# Designing a minibinder for restriction endonuclease subunit S

Our target is restriction endonuclease subunit S from Bacillota, possibly just one domain of it.

Target sequence: MKLGEVCDNISVTFDKTKQQVVLVNTSDVLNGKVTNHVLVNNKGLKGQFKKTFQKDDILYSEIRPKNKRFAFIDFNANDYVASTKLMVIRANKKVLPQYLYQVLKSEEVINQLQALAESRSGTFPQITFSELAQINVCIPKLDEQKEIANFLKLFDDKIENNKKINHHLVA

Starting minibinder: SEAVVRQIKRMLEQMFRELFDMLEENEDDDDDDDDGGGFSKEELKEIMKEADNMFKEFIRRRRNQ

Here is the predicted structure of the unmutated complex.
Amino acid sequence: MKLGEVCDNISVTFDKTKQQVVLVNTSDVLNGKVTNHVLVNNKGLKGQFKKTFQKDDILYSEIRPKNKRFAFIDFNANDYVASTKLMVIRANKKVLPQYLYQVLKSEEVINQLQALAESRSGTFPQITFSELAQINVCIPKLDEQKEIANFLKLFDDKIENNKKINHHLVA
Amino acid sequence: SEAVVRQIKRMLEQMFRELFDMLEENEDDDDDDDDGGGFSKEELKEIMKEADNMFKEFIRRRRNQ
């Protein structure tokens, strides 16, 4: 199954009447997390900040796929504005958002996207959603997706709990 | 199916490689003043042991489907 059959590239302009926004550039996403949460005035914003996004969306950089500039949005993003260089990828009904995220961050997908970016020698190392959409991936039925996603979430939660317990326990 | 098990195994292996890479990057210059934002070797061993147990249980449950 191709990625384009299970997700969409969302390009919806943010509400320009908002007084304050959080700007998310490609440098503000890394390994699944948005790293900037600072509100700034919506005044004189550069044209590169246009895209709204929501909970369960995936921000995915068009530039240098192996740099892992992507994030899963697990928070209320009403005041957030993404750079036009970030794809806003939204799962459709055929895929769970958490499963889609695991697929998009997989080495199989990242390596194929990186190879496509590098085949454009002498140009920007950039991929398009159209190229991402053509990648063949394993999309099992929703109940199997849920089983895989729940397992990986349990593992991630145990990592965060161990980190939280061990690093916040001050003697 | 066996494809699901194989996919979970690949994803776990990738996560472990990323964790080991973070540990190696911080090995020489990780400062103690923020208690190391990463994992200690003991924590990593515990995480890997828990992950292995969870994976074995997952495989056991799927074979009984």

Nothing here has been tested at the bench: every structure and every effect on binding is a model's prediction.

## The middle of the first helix

We begin with M11F and M15R, and relative to the starting design, the pair probably binds far better. The start has no reliable placement on the target. Now the binder's Phe11 nestles among the target's Gln102, Val103, Ile148 and Leu152. The binder's Arg15 lies along target Leu152 and Phe155, hydrogen-bonds to Gln102 and forms a salt bridge with Asp156, despite the like charge of Lys105 nearby. A greasy anchor beside a polar clasp plausibly fixes the helix in place, though we cannot divide the credit. This becomes the current lead.

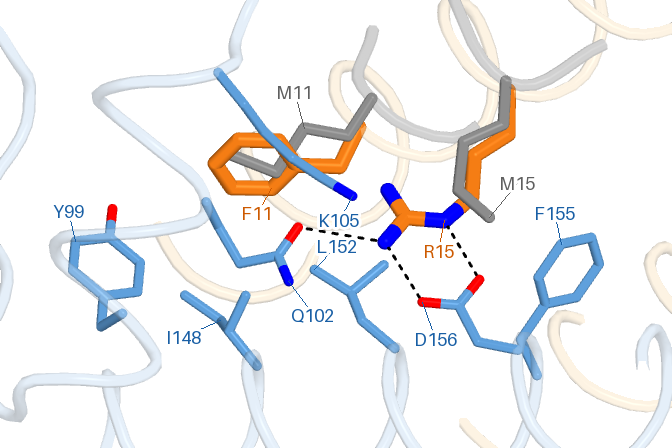
M11F and M15R near target Gln102, Ile148, Leu152, Phe155 and Asp156, with old side chains gray, new ones orange and target residues blue. In every panel, a dashed line is a polar contact in that particular model; the description keeps to bonds found in a majority of the models.

Next, F11D and R15L modify the same positions, and predicted affinity falls sharply. The model can no longer place the binder with confidence. Aspartate would put a charge in the largely nonpolar site of binder Phe11, and leucine cannot reproduce Arg15's polar bonds. Either could be responsible, and we keep neither.

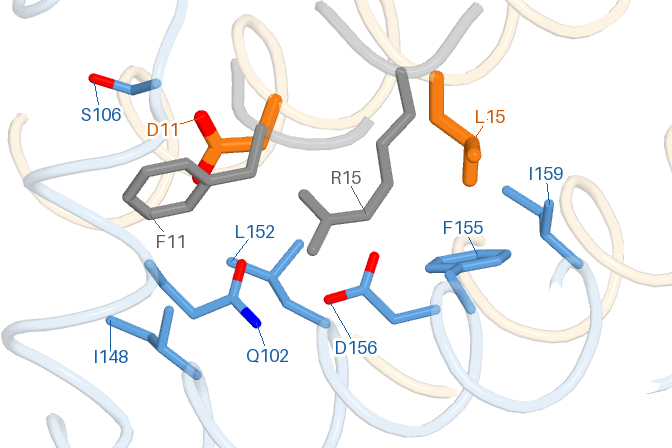
F11D and R15L, with target Gln102, Ile148, Leu152, Phe155 and Asp156.

## The start of the first helix

Evaluating V4P suggests better binding to the target. The binder's Pro4 rests against target Glu144 and Ile148, just as valine did. Elsewhere, binder Phe11 gains contact with target Ser106, and binder Phe58 with target Glu147. Proline is often comfortable in the first turn of a helix, so it may help by adjusting how the helix sits. V4P joins the current lead.

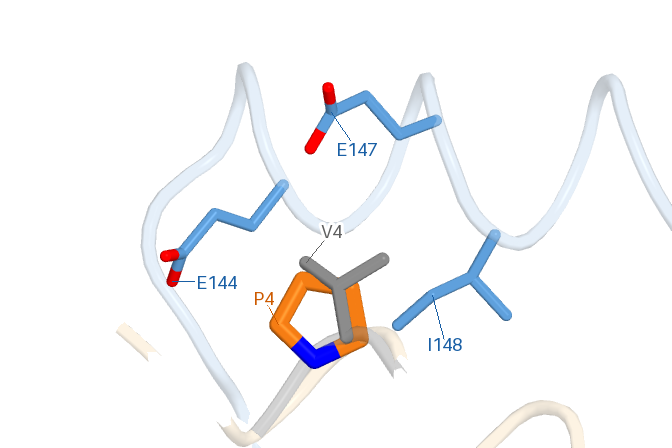
V4P beside target Glu144, Glu147 and Ile148.

## Across both helices

As a result of R15K, E50A and A51V, computed affinity decreases greatly. The binder's Lys15 keeps the salt bridge to target Asp156 but loses arginine's hydrogen bond to Gln102. On the binder's second helix, Ala50 gives up a salt bridge to target Lys158. Binder Val51 still meets target Phe155, but binder Met54 loses both Phe155 and Lys158, perhaps displaced by its bulkier neighbor. With several possible causes, all three substitutions are dropped.

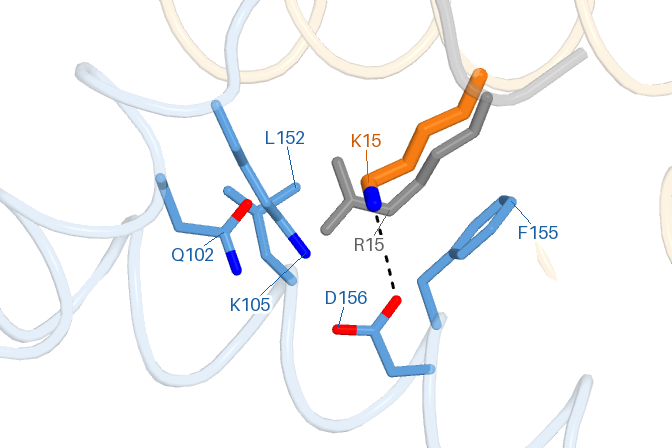
R15K, with target Gln102, Lys105, Leu152, Phe155 and Asp156.

Against the current lead, S1E, R17Y and M54F together probably bind much worse. The binder's Met54 spanned target Phe151, Leu154, Phe155 and Lys158. Phenylalanine instead meets Glu147, Ile148 and Phe151, and the whole binder shifts, possibly because a rigid ring cannot follow methionine's flexible path. Binder Tyr17 also forfeits a salt bridge to target Glu107, and binder Glu1 loses serine's faint contact with target Glu144. The current lead stands.

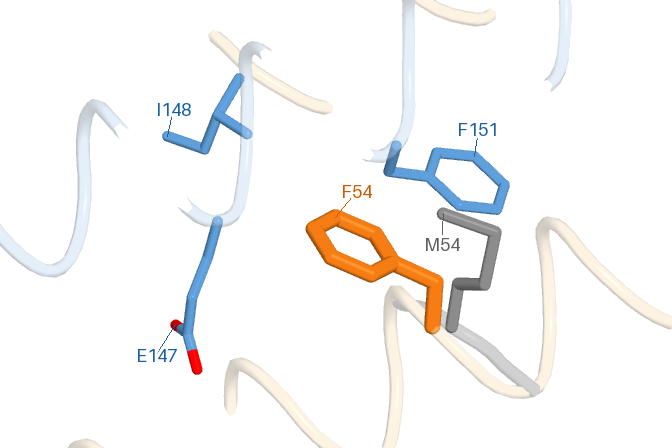
M54F near target Glu147, Ile148 and Phe151, with the old binder laid onto the new pose.

In the following step, A3V, I8V and L12Y alter the first helix, and modelled affinity drops steeply. Binder Val3 makes firmer contact with target Pro140, and binder Val8 retains isoleucine's partners, target Ile148 and Phe151. But where binder Leu12 touched both target Phe151 and Phe155, tyrosine reaches only Phe155, which binder Ile47 now loses. New contacts with target Ile159 and Asn162 apparently do not compensate. The large ring may fit poorly here, although it is not tested alone. We discard the set.

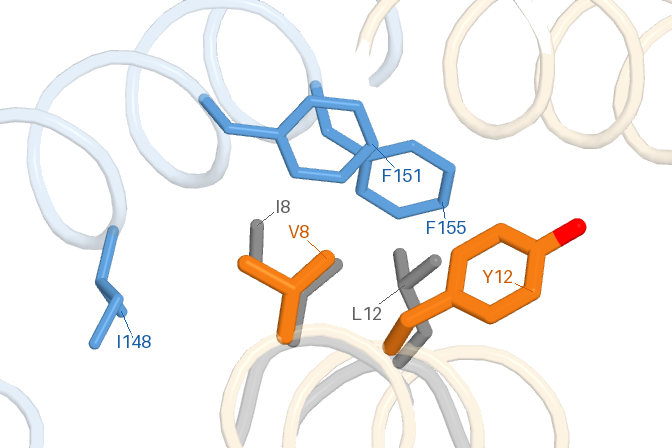
I8V and L12Y, with target Ile148, Phe151 and Phe155.

## The connecting loop

For G36P, the calculation suggests essentially unchanged binding. The binder's Gly36, in the loop between its helices, only grazed target Lys163, and proline has no lasting contact. There seems to be little to gain or lose by stiffening this spot, so glycine stays.

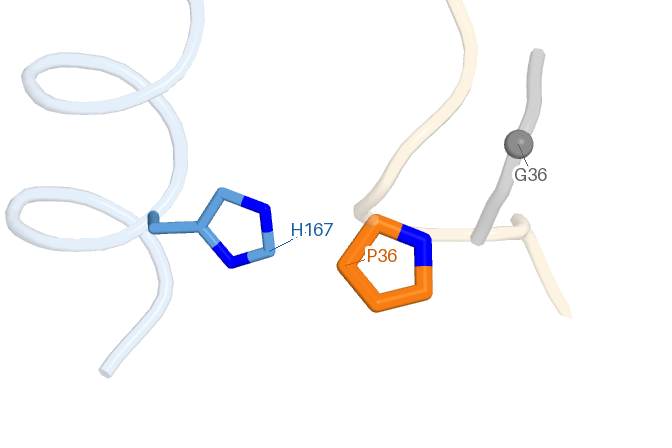
G36P and target His167, with the old binder laid onto the new pose.

## The hydrophobic center

With F11Y, L12V and F55I, expected affinity decreases drastically. No dependable binding arrangement emerges. Tyrosine adds a hydroxyl where binder Phe11 sits in mostly nonpolar surroundings. Valine shortens the binder's reach from position 12 to target Phe151 and Phe155, and isoleucine replaces binder Phe55, another partner of Phe151. These changes may jointly loosen the center, and none is kept.

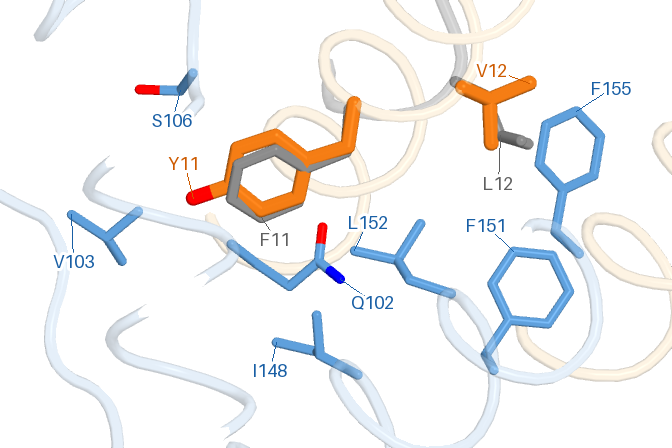
F11Y and L12V, with target Gln102, Val103, Ile148, Phe151, Leu152 and Phe155.

Compared with the current lead, L12I probably binds about the same. Binder Ile12 preserves the contacts with target Phe151 and Phe155 and adds Leu152, while binder Phe39 loses target Ile159. An aliphatic side chain of leucine's size appears to be enough, whichever way it branches. Leucine remains.

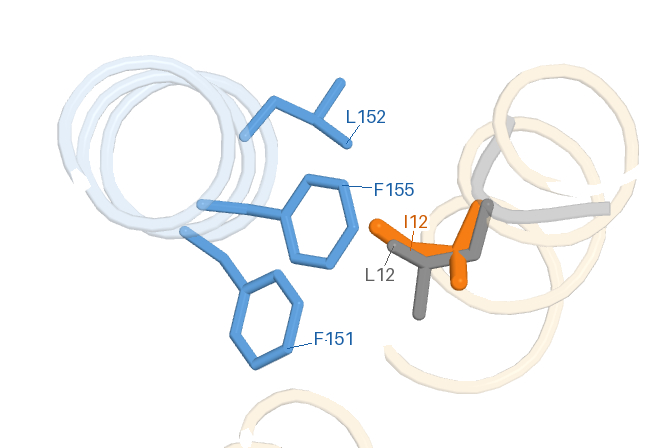
L12I against target Phe151, Leu152 and Phe155.

Now S1A, L12F and R17D go in together, and predicted affinity falls a long way. The binder loses its well-defined position. Its Ser1 was only lightly engaged, but Asp17 replaces a salt bridge to target Glu107 with a potentially repelling charge. Phe12 puts a ring where leucine met the target's Phe151 and Phe155. Both aromatics tried at binder position 12 thus accompany large losses, suggesting limited room, though neither is isolated. We keep the current lead.

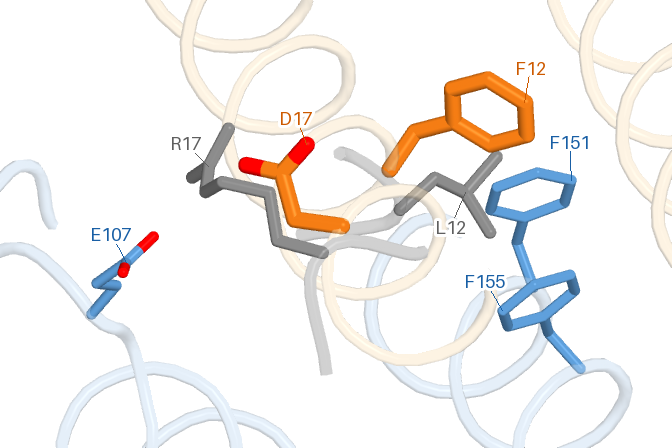
L12F and R17D, with target Glu107, Phe151 and Phe155.

Modelling F11W suggests little change in binding. Binder Trp11 keeps all of phenylalanine's partners and also reaches target Tyr99. Binder Leu12 picks up target Leu152, while binder Gln7 loses target Cys138. This site evidently has room for a larger ring, so size alone is unlikely to explain the loss in the step containing F11Y. Phenylalanine stays.

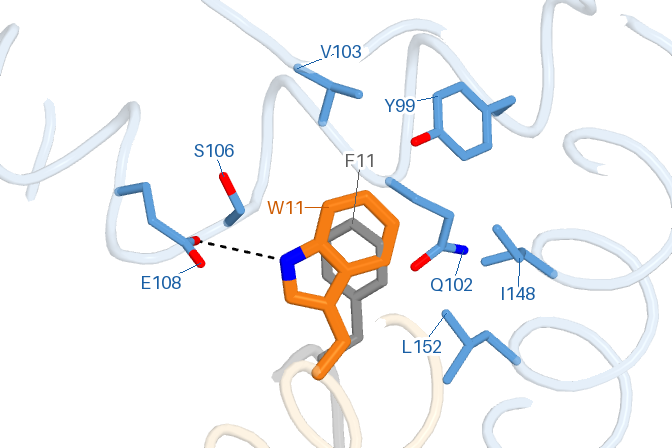
F11W among target Tyr99, Gln102, Val103, Ser106, Ile148 and Leu152.

## The second helix and its neighbors

Following A51D and F58M, computed affinity decreases heavily. The model finds no convincing way to seat the binder. Binder Ala51 lay against target Phe155, where aspartate would probably pay a price for shedding water. Methionine removes the ring that binder Phe58 presented to target Glu147 and Phe151. We cannot separate the two effects, and both substitutions are dropped.

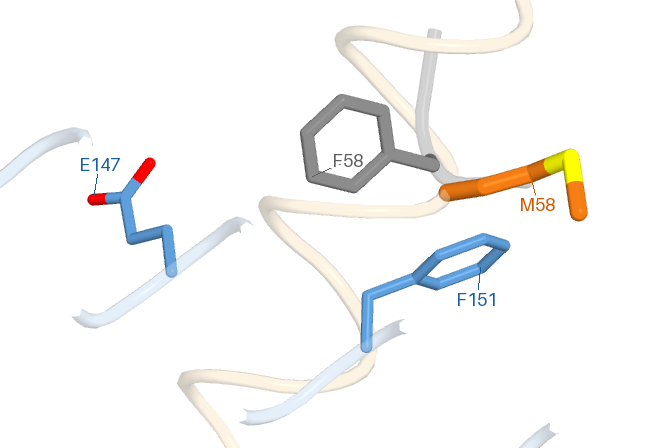
F58M, with target Glu147 and Phe151.

Relative to the current lead, R17Q with I47L probably binds just as well. Binder Leu47 touches target Phe155 and Ile159, as isoleucine did. Binder Gln17 loses the salt bridge to target Glu107, so that bridge looks dispensable, and its loss alone is unlikely to explain the earlier drops involving position 17. The pair is not adopted.

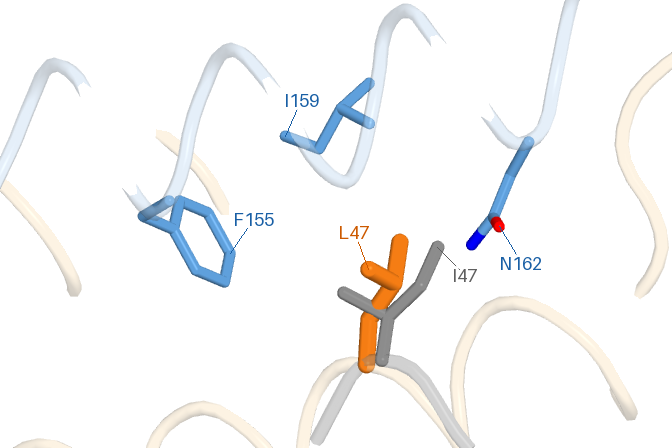
I47L near target Phe155, Ile159 and Asn162.

Then F39L, I47L and R61Y are introduced, and modelled affinity rises. In the binder's loop, Leu39 meets target Asn162, whereas phenylalanine met Ile159 and Lys163. Binder Leu47 keeps target Phe155 and Ile159, and binder position 61 has no persistent target contact before or after. Binder Glu50 even loosens its hold on target Lys158. These contacts do not explain the gain. Since I47L also appeared in a neutral step, the other substitutions or the combination may matter. All three enter the current lead.

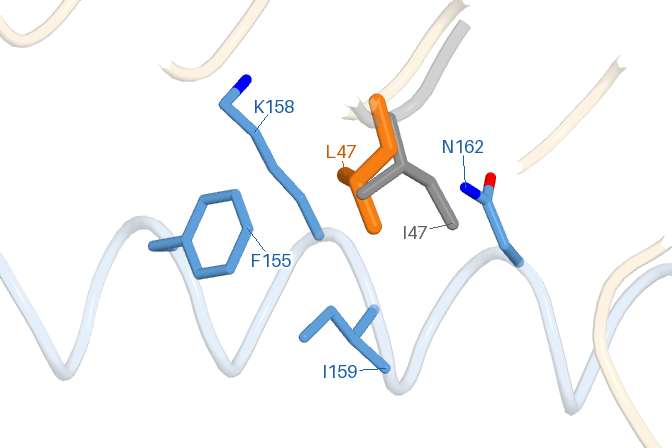
I47L, with target Phe155, Lys158, Ile159 and Asn162.

## Around the rim

The prediction for Q7L with G36P suggests unchanged binding. On the binder's first helix, Gln7 hydrogen-bonded to target Tyr99 and touched Cys138 and Ile148. Leucine trades that bond for nonpolar contact with Pro140, while binder Phe11 loses target Val103. Binder position 36 stays clear of the target. The exchange looks roughly even, and we carry neither forward.

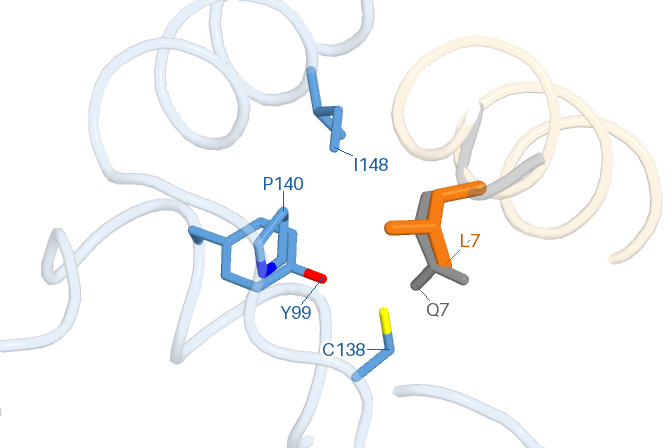
Q7L beside target Tyr99, Cys138, Pro140 and Ile148.

After Q7L, L19I and A51G, expected affinity holds. Binder Leu7 makes the same trade, and the slight contact at binder position 19 moves from target Ile159 to Phe155. Binder Gly51 only brushes target Phe151 and Phe155. The binder's Phe16 and Leu47 lose target Phe155, and its Arg62 loses a salt bridge to target Glu144. Gains at target Lys158, Lys163 and Asn166 may offset this. The current lead is unchanged.

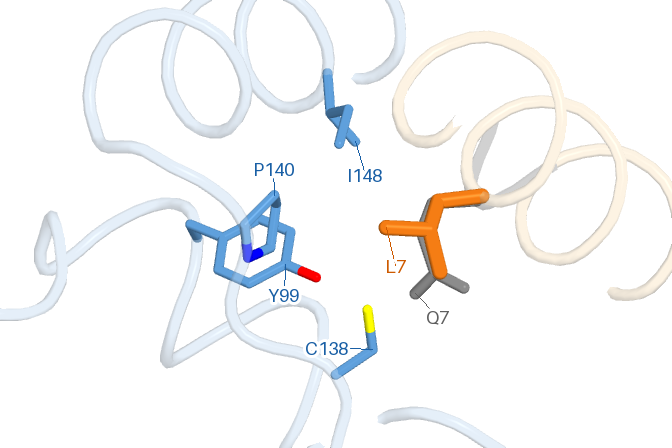
Q7L, with target Tyr99, Cys138, Pro140 and Ile148.

With the binder modified by Q14D, G38S and E50D, its predicted affinity stays level. Binder Gln14 hydrogen-bonded to the backbone of target Lys105 and Glu107. The shorter aspartate keeps only the Glu107 bond, loses Ser106 and brings like charges together. Binder Ser38 gives up a faint contact with target Asn166, while binder Asp50 and Leu47 both settle against target Lys158. Small gains and losses may cancel, and the set is not retained.

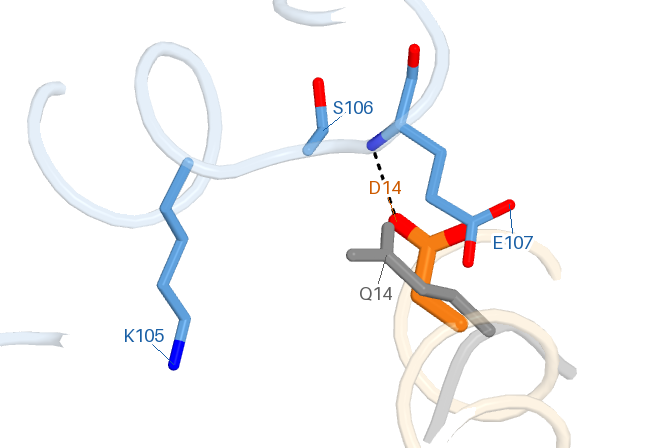
Q14D beside target Lys105, Ser106 and Glu107.

Assessing G36P with E50D suggests binding much as before. Binder Pro36 again makes no lasting contact. Binder Asp50 lies closer to target Lys158 than glutamate did, without forming a salt bridge. This edge contact seems to count for little, and the current lead stays.

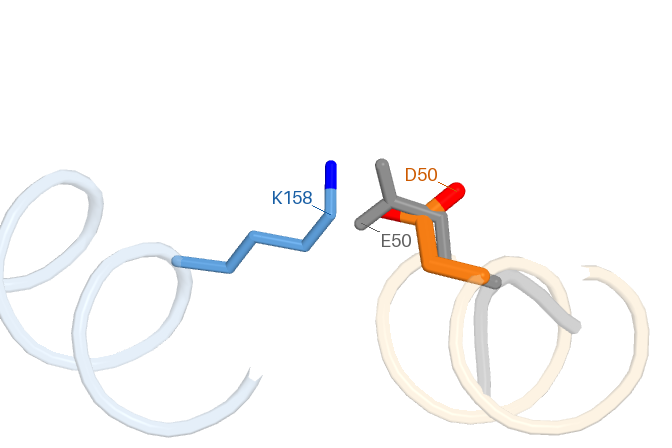
E50D next to target Lys158.

## What the target asks of a binder

The best design carries V4P, M11F, M15R, F39L, I47L and R61Y. It has a confidently modelled interface and is predicted to bind far better than the start.

Final sequence: SEAPVRQIKRFLEQRFRELFDMLEENEDDDDDDDDGGGLSKEELKELMKEADNMFKEFIRYRRNQ

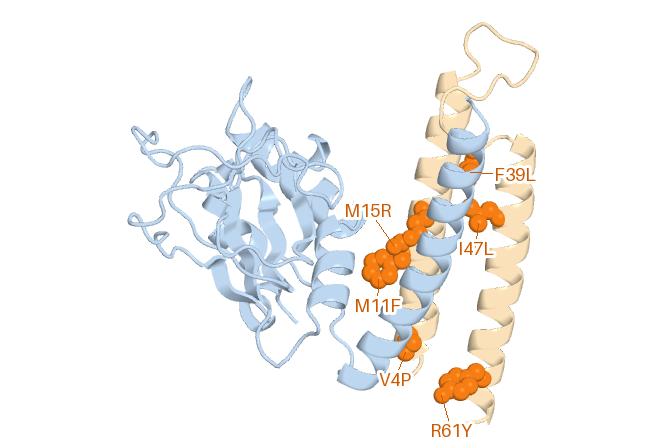
The final complex, with the target pale blue, the binder pale orange and side chains that differ from the start as orange spheres.

The predictions favor two helices covering the target's hydrophobic strip of Ile148, Phe151, Leu152 and Phe155. On the binder's first helix, they favor phenylalanine or tryptophan at position 11, leucine or isoleucine at 12, and arginine at 15, where it reaches both target Gln102 and Asp156. Proline is preferred to valine at position 4, and Ile8 extends the nonpolar face.

On the binder's second helix, the favored pattern is leucine or isoleucine at 47, a small residue at 51, flexible methionine at 54, and phenylalanine at 55 and 58, although these were only varied in combinations. Leu39 and Tyr61 come with a predicted gain whose cause is unclear. Binder positions 7, 14, 17, 36, 38 and 50 each tolerate some change.

The predictions argue against acidic residues at binder positions 11 and 51, aromatic rings at 12 and 54, and giving up Arg15. Each warning comes from a step with several substitutions, so none is pinned to one residue. Taken together, they favor a closely fitted nonpolar center, with charged groups placed where the target offers a polar partner.